The starting design was a nanobody (VHH) modelled against the strands and adjoining loops of ferrous iron transport protein A from Prosthecochloris.

Target sequence: MKLLSTLCNGETGIISQFIPPHKPIQAYGKQARARHRLTAQRMRENGFTEGEKITMLQNEGAGPLVIRINTRQTVLVRSVAEQIVVQSPDKTGNRR

Starting design: EVQLVESGGGLVQAGGSLRLSCVASGISLGDQLMAWYRQPPGNERDWVATIINDLTFYADSVKGRFTVSRDNAKNTLYLQMNSLEPEDTATYYCWDDDDDIWGQGTLVTVSS

Here is the predicted structure of the unmutated complex.
């Protein structure tokens, strides 16, 4: 499990979950779950869905990223990539 | 039906070279995103190299030693492995992004 912002150039990750952009000091339980659901909804509205594959094309460690998603290239703000959790394509979490 | 079949693995001494092949059937490799992964004994699969059109990318541990390429006329993806080290011992798999399929793997053993 790692953040999209940490992928090496050419490395592929599968979106597994999203992290809220700011951690309130006192967010617990229901508030934390609500912030996670809202974050996931906003990511879907911007074209990011759990289970999608993303390949890093350009990551210099700072500044914006270039990614490949759904066979298209797009520029991504690094702060958004820091909200996206990915897994390796061959993580055996899927049932056959 | 879509299949990927790796070949070219074997036993090789440290410092040696080996070329792996991945032959595709049921699809045209064309400009698809293809990758090589490897699974060391007792470990998870690790990414090795990716090819997209004419662009190639490598994991740091193999950069400068491995070269990924494809021959569209033969519908084959290659991995040229030079300066092999015992740490390169693994089963090597090719992967096709569009169809999300893997080959069966080919074992590479590097002896000291």
């Amino acid at each position: 499990m790692k953040l999209l912002s940490t992928l090496c150039n050419g490395e592929t990750g599968i979106i597994s979950q999203f992290i809220p952009p700011h951690k309130p000091i006192q967010a617990y339980g229901k508030q934390a779950r609500a912030r996670h659901r809202l974050t996931a909804q906003r990511m879907r509205e911007n074209g990011f869905t759990e289970g999608e594959k993303i390949t890093m094309l350009q990551n210099e460690g700072a500044g914006p990223l270039v990614i490949r998603i759904n066979t298209r290239q797009t520029v991504l703000v690094r702060s958004v990539a820091e909200q996206i959790v990915v897994q390796s394509p061959d993580k055996t979490g899927n049932r056959r | 039906e879509v299949q990927l079949v790796e070949s070219g693995g074997g036993l090789v001494q440290a410092g040696g070279s080996l070329r792996l092949s991945c032959v595709a059937s049921g699809i045209s490799l064309g400009d698809q995103l293809m990758a090589w992964y490897r699974q060391p004994p007792g470990n998870e699969r690790d990414w090795v190299a990716t090819i997209i059109n004419d662009l190639t990318f490598y994991a740091d541990s193999v950069k400068g030693r491995f070269t990924v390429s494809r021959d569209n006329a033969k519908n084959t993806l290659y991995l040229q492995m030079n300066s092999l080290e015992p740490e390169d011992t693994a089963t090597y798999y090719c992967w096709d992004d569009d169809d999300d399929i893997w080959g069966q793997g080919t074992l590479v053993t590097v002896s000291s």

Every structure and outcome here reflects a computed view of the interface, not a measurement. Numbering runs sequentially along each chain, without an antibody scheme.

The binder's L33 (CDR1) lay against target T55 and R68. In CDR2, T50 hydrogen-bonded to the backbone of target G10, and F57 covered target N9 and G10. In CDR3, W95 rested on target T12, K53 and P89, while D97 formed salt bridges with target K53 and R68. The framework also took part: W47 met target G10 and E11, and Y37, E44, R45 and W102 lined the target's P89–K91 loop.

## Step 1: L33K

Due to L33K, the predicted interaction was undermined. Leucine had rested against target T55 and R68, whereas the lysine variant could not be placed with confidence. A positive charge beside that arginine was plausibly unfavorable, and the edit was dropped.

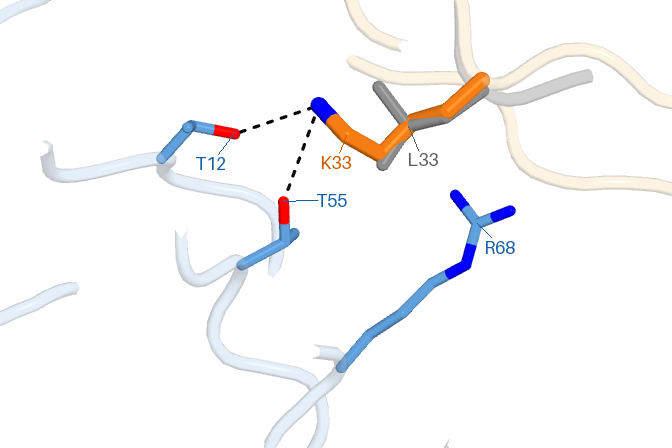
L33K beside target T12, T55 and R68, with the old side chain gray, the new one orange and target residues blue. Throughout, dashed lines are the polar contacts of just the one model drawn; the description keeps to bonds found in a majority of the models.

## Step 2: L33W+D97Q+D100S

Flagging L33W+D97Q+D100S: predicted to be far looser than the parent sequence. The edits enlarged the side chain facing target T55 and R68 and removed two CDR3 charges, one paired with target K53 and R68, the other just grazing K53. No reliable pose emerged, and no single edit could be blamed. All three were discarded.

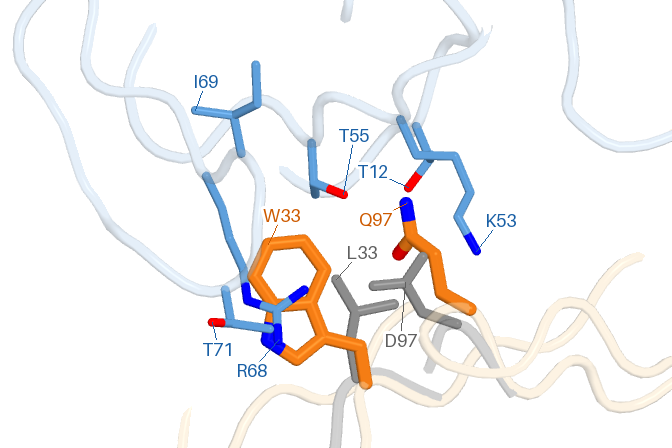
L33W and D97Q, laid onto the parent's pose, near target K53, T55 and R68.

## Step 3: F57L

For the F57L variant, expected binding was far weaker than the parent sequence's. Phenylalanine had covered target N9 and G10, and with leucine the binder's placement became uncertain. Glycine leaves its backbone exposed, and a flat ring probably covered that surface better than a branched side chain. F57 stayed.

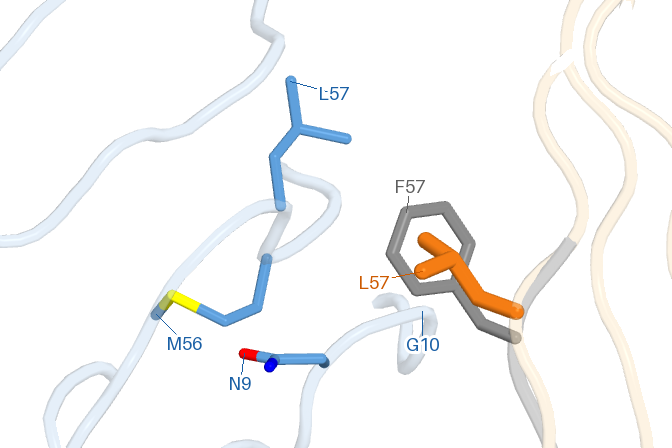
F57L with target N9, G10, M56 and L57.

## Step 4: D97F

Logged D97F. Predicted affinity for the target: much worsened. Phenylalanine could not reproduce aspartate's salt bridges to target K53 and R68, and the variant found no convincing pose. The lost charge, the bulk of a rigid ring, or both may have been responsible. The edit was set aside.

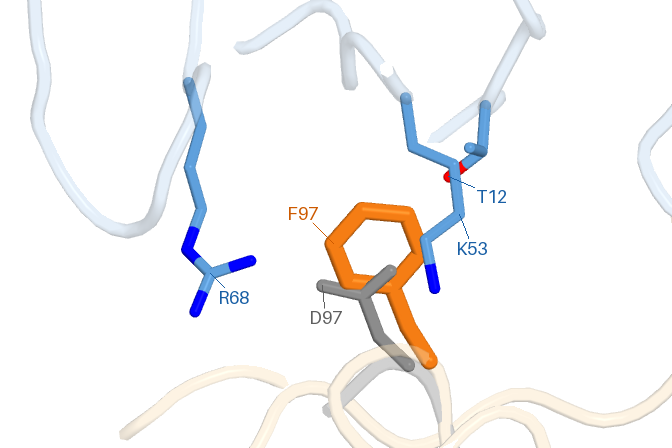
D97F, overlaid on the parent's pose, with target T12, K53 and R68.

## Step 5: T50H

T50H was worth a look, because it severely impaired modelled binding. Threonine had sat against target G10 and hydrogen-bonded to its backbone, while histidine left the complex poorly defined. The larger ring probably lacked room so close to the target's main chain, and T50 was retained.

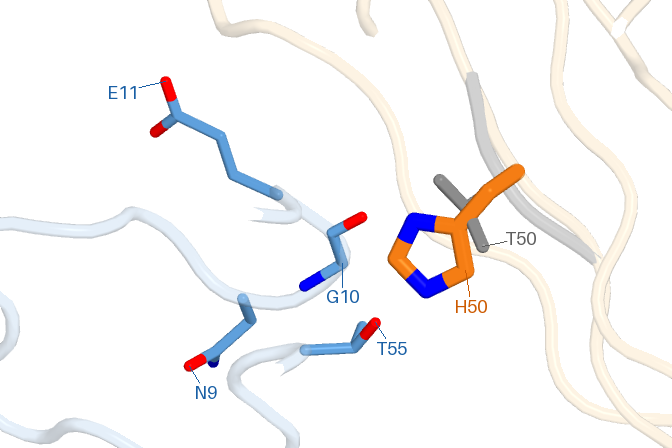
T50H, laid onto the parent's pose, beside target N9, G10, E11 and T55.

## Step 6: L33F

Due to L33F, the computed interaction was badly undermined. Leucine's contact with target T55 and R68 gave way to an uncertain placement. Both side chains are hydrophobic, which suggested that size and shape mattered at this CDR1 position. The starting design remained the parent sequence.

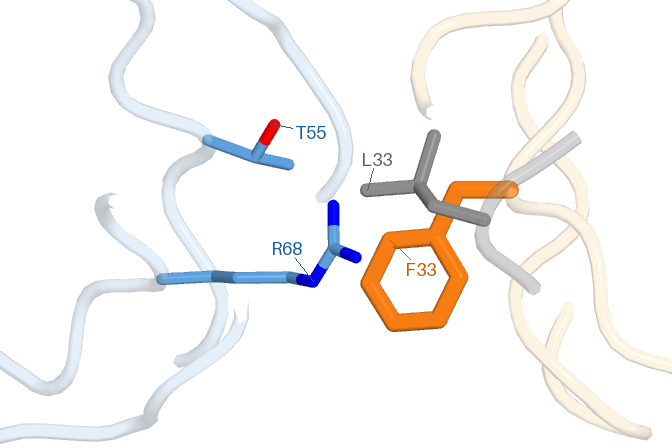
L33F next to target T55 and R68.

## Step 7: D54T

Flagging D54T: predicted to be tighter than the parent sequence. The edit removed a negative charge from CDR2, but neither aspartate nor threonine touched the target consistently, so the contacts did not explain the gain. D54T was carried forward.

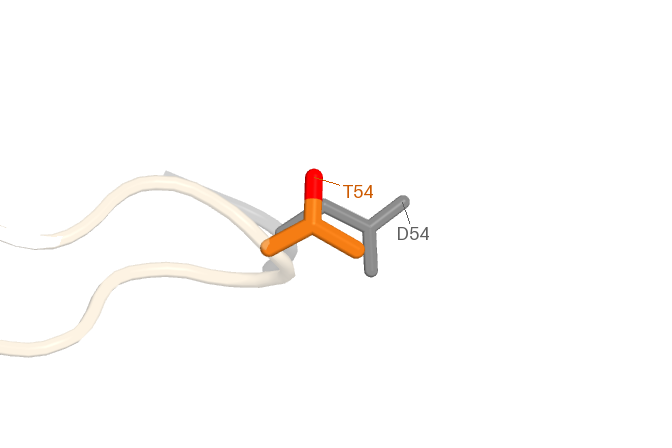
D54T, with no target residue close enough to be drawn.

## Step 8: N53G

For the N53G variant, expected binding was much weaker than that of the new parent sequence. This CDR2 asparagine had no lasting contact with the target, yet without it the binder could not be reliably placed. Glycine may have made the loop too flexible, though the contacts offered no explanation. N53 was kept.

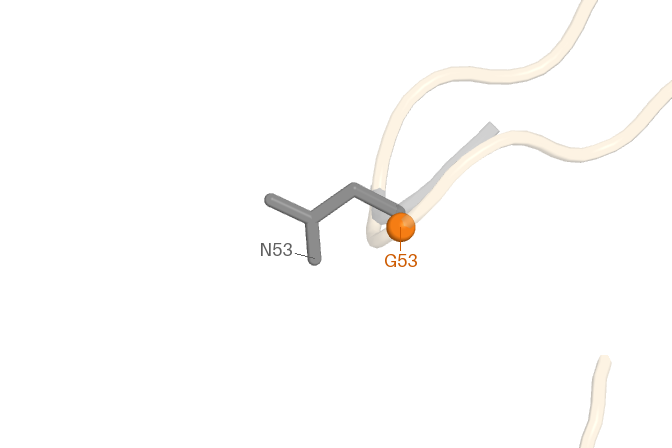
N53G, with no target residue within drawing range.

## Step 9: L33D+T50D+D100G

Logged L33D+T50D+D100G. Computed affinity for the target: sharply worsened. L33 had leaned on target T55 and R68, T50 had bonded to target G10, and D100 had brushed target K53 and N94. The variant had no dependable pose. Burying new carboxylates may have been costly, but the edits' effects could not be separated, and none was kept.

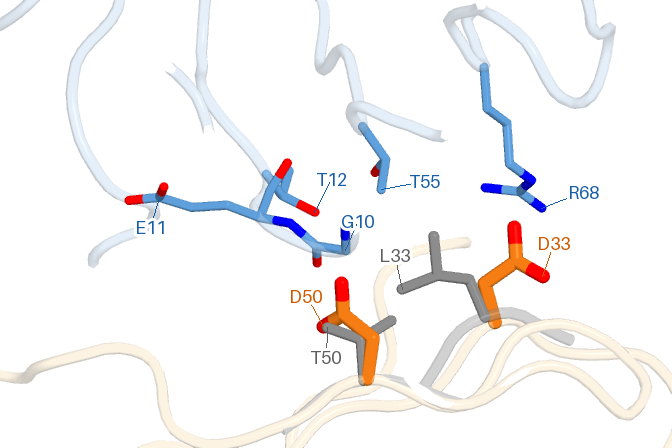
L33D and T50D, overlaid on the parent's pose, near target G10, E11, T55 and R68.

## Step 10: I52T

I52T was worth a look, because it greatly impaired predicted binding. The CDR2 isoleucine had only skimmed target T55, L57 and R68, but the smaller, more polar threonine left the docking in doubt. Isoleucine may have shielded that patch from water or supported its own loop. It stayed in place.

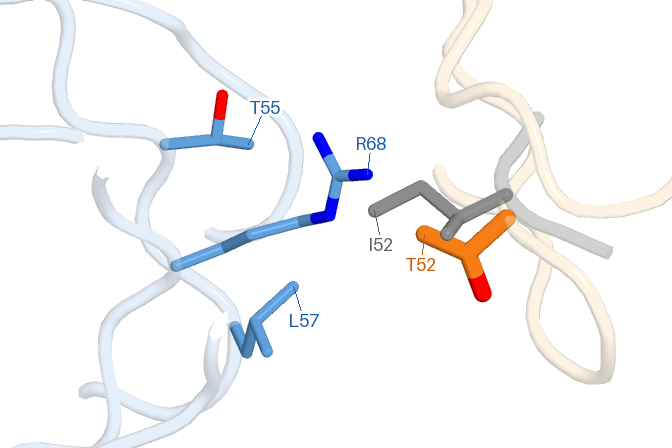
I52T with target T55, L57 and R68.

## Step 11: S28T+D31N+D97L

Due to S28T+D31N+D97L, the modelled interaction was reinforced. The two CDR1 positions made no consistent target contact before or after. Position 97 gave up its salt bridges to target K53 and R68 and its backbone hydrogen bond to K53, and the leucine settled against target T12 and K53.

Those salt bridges were therefore dispensable in this combination. Leucine may have suited the threonine's methyl group and the lysine's hydrocarbon stem in a way the phenylalanine of step 4 did not, but D97L was not tested alone and could not take the credit. All three edits joined D54T in the parent sequence.

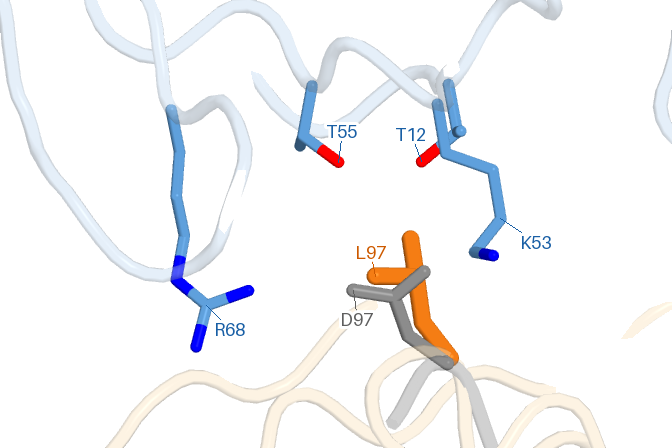
D97L among target T12, K53, T55 and R68.

## Step 12: D100R

Flagging D100R: computed to be much looser than the parent sequence. Aspartate had made only glancing contact with target K53, and arginine yielded no trustworthy pose. Reversing the charge may have repelled that lysine or disturbed the shape of CDR3. The edit was dropped.

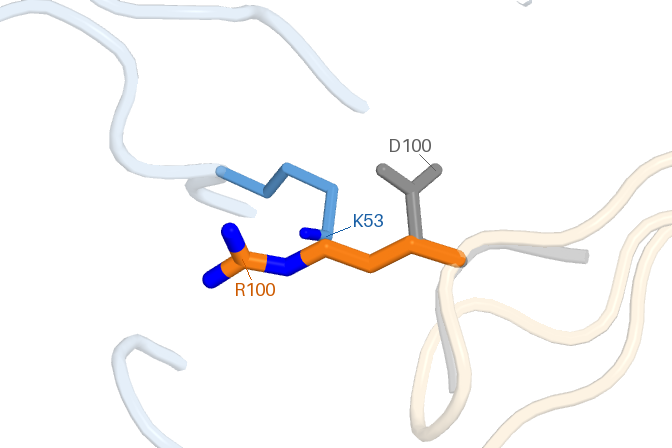
D100R, laid onto the parent's pose, near target K53.

## Step 13: T50Y

For the T50Y variant, expected binding fell far below the parent sequence's. Threonine's close, hydrogen-bonded fit against target G10 was replaced by an unresolved placement. Tyrosine also has a hydroxyl, but carries it at the far end of a large ring, so crowding was a likely cause, as with histidine. T50 stayed.

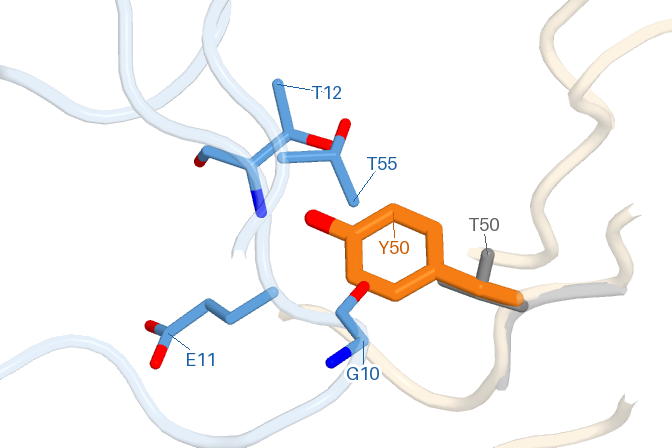
T50Y, overlaid on the parent's pose, with target G10, E11, T12 and T55.

## Step 14: L55R

Logged L55R. Predicted affinity for the target: improved. Leucine at this CDR2 position had made no regular contact, whereas arginine lightly touched target L57 and Q73. Its longer reach and polar tip may have extended the edge of the interface, although such faint contacts were only a partial explanation. L55R entered the parent sequence.

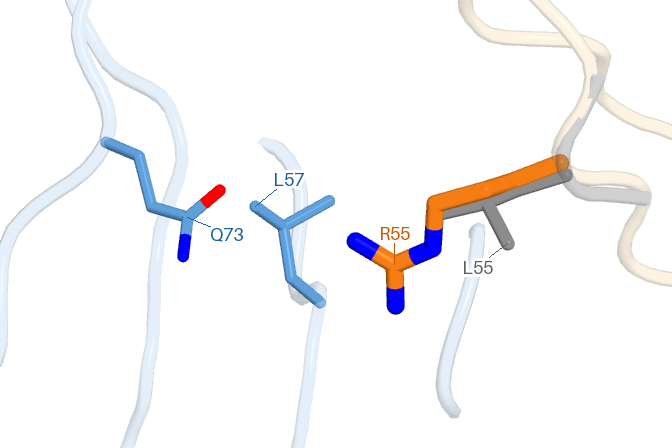
L55R beside target L57 and Q73.

## Step 15: R55G

R55G was worth a look, because it strongly impaired computed binding. The light contacts with target L57 and Q73 disappeared, the binder shifted on the target, and framework W102 lost its contact with target K91. Losing the side chain, or loosening CDR2 with a glycine, apparently affected how the whole binder sat. R55 was retained.

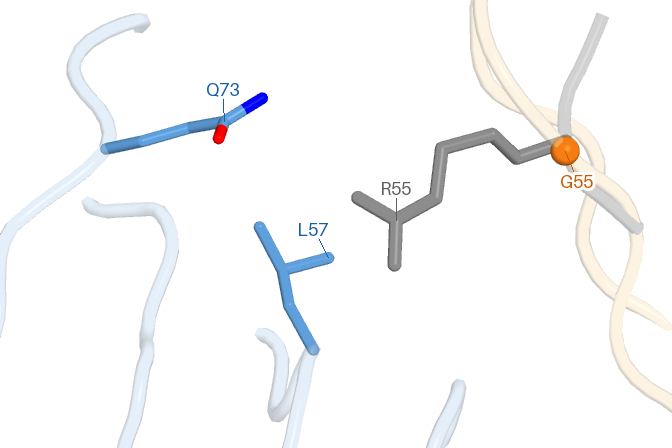
R55G with target L57 and Q73.

## Step 16: D98Q

Due to D98Q, the predicted interaction was severely undermined. In the parent sequence, this CDR3 aspartate formed a salt bridge with target R68, and the neutral glutamine variant could not be positioned with any certainty. With D97 already replaced, D98 had probably become an important partner for that arginine. The edit was discarded.

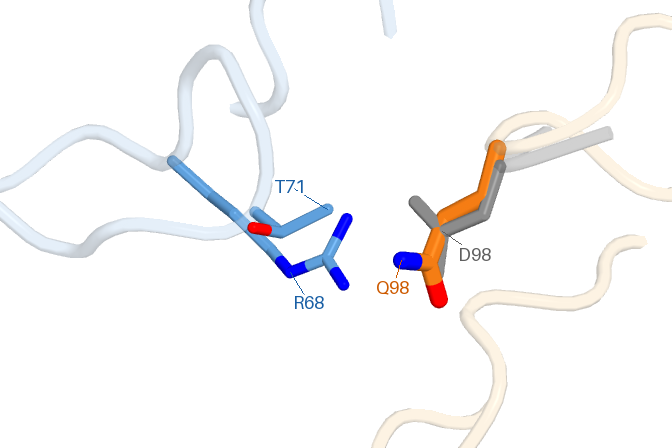
D98Q, laid onto the parent's pose, near target R68 and T71.

## The resulting design

The best design overall carried S28T+D31N+D54T+L55R+D97L. It was predicted to bind far better than the starting design, with moderate confidence in its modelled interface.

Final sequence: EVQLVESGGGLVQAGGSLRLSCVASGITLGNQLMAWYRQPPGNERDWVATIINTRTFYADSVKGRFTVSRDNAKNTLYLQMNSLEPEDTATYYCWDLDDDIWGQGTLVTVSS

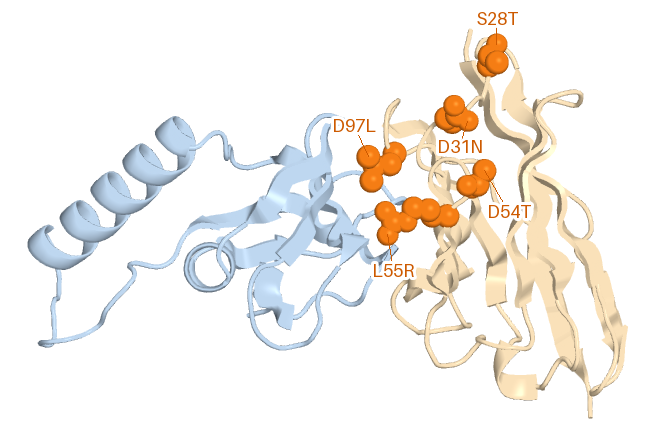
The whole final complex, with the target pale blue, the binder pale orange and the side chains that differ from the start as orange spheres.

## What this target wants from a binder

At target N9–E11, the predictions favored a small hydrogen-bonding side chain, binder T50, alongside the aromatic W47 and F57. Over target T55 and R68, they favored medium-sized aliphatic residues, binder L33 and I52, with the acidic D98 pairing with the arginine. Target T12 and K53 were covered by the hydrophobic binder residues W95 and L97, the latter supported only as part of a combined edit. In CDR2, arginine was preferred at 55, and threonine at 54 for reasons the contacts did not reveal.

The binder's framework held the target's P89–K91 loop through Y37, Y93 and W102, a salt bridge from R45 to target D90, and a backbone hydrogen bond from G103 to target K91. These positions were never edited, so their preferences remained untested.

On the binder, the predictions argued against lysine or an aromatic ring at 33, large rings at 50, threonine at 52, leucine at 57 and phenylalanine at 97. They also disfavored glycine at 53 or 55, neutral glutamine at 98 and a reversed charge at 100. Several of these positions made little or no contact with the target, so sparse contact was a poor sign that a residue was free to change.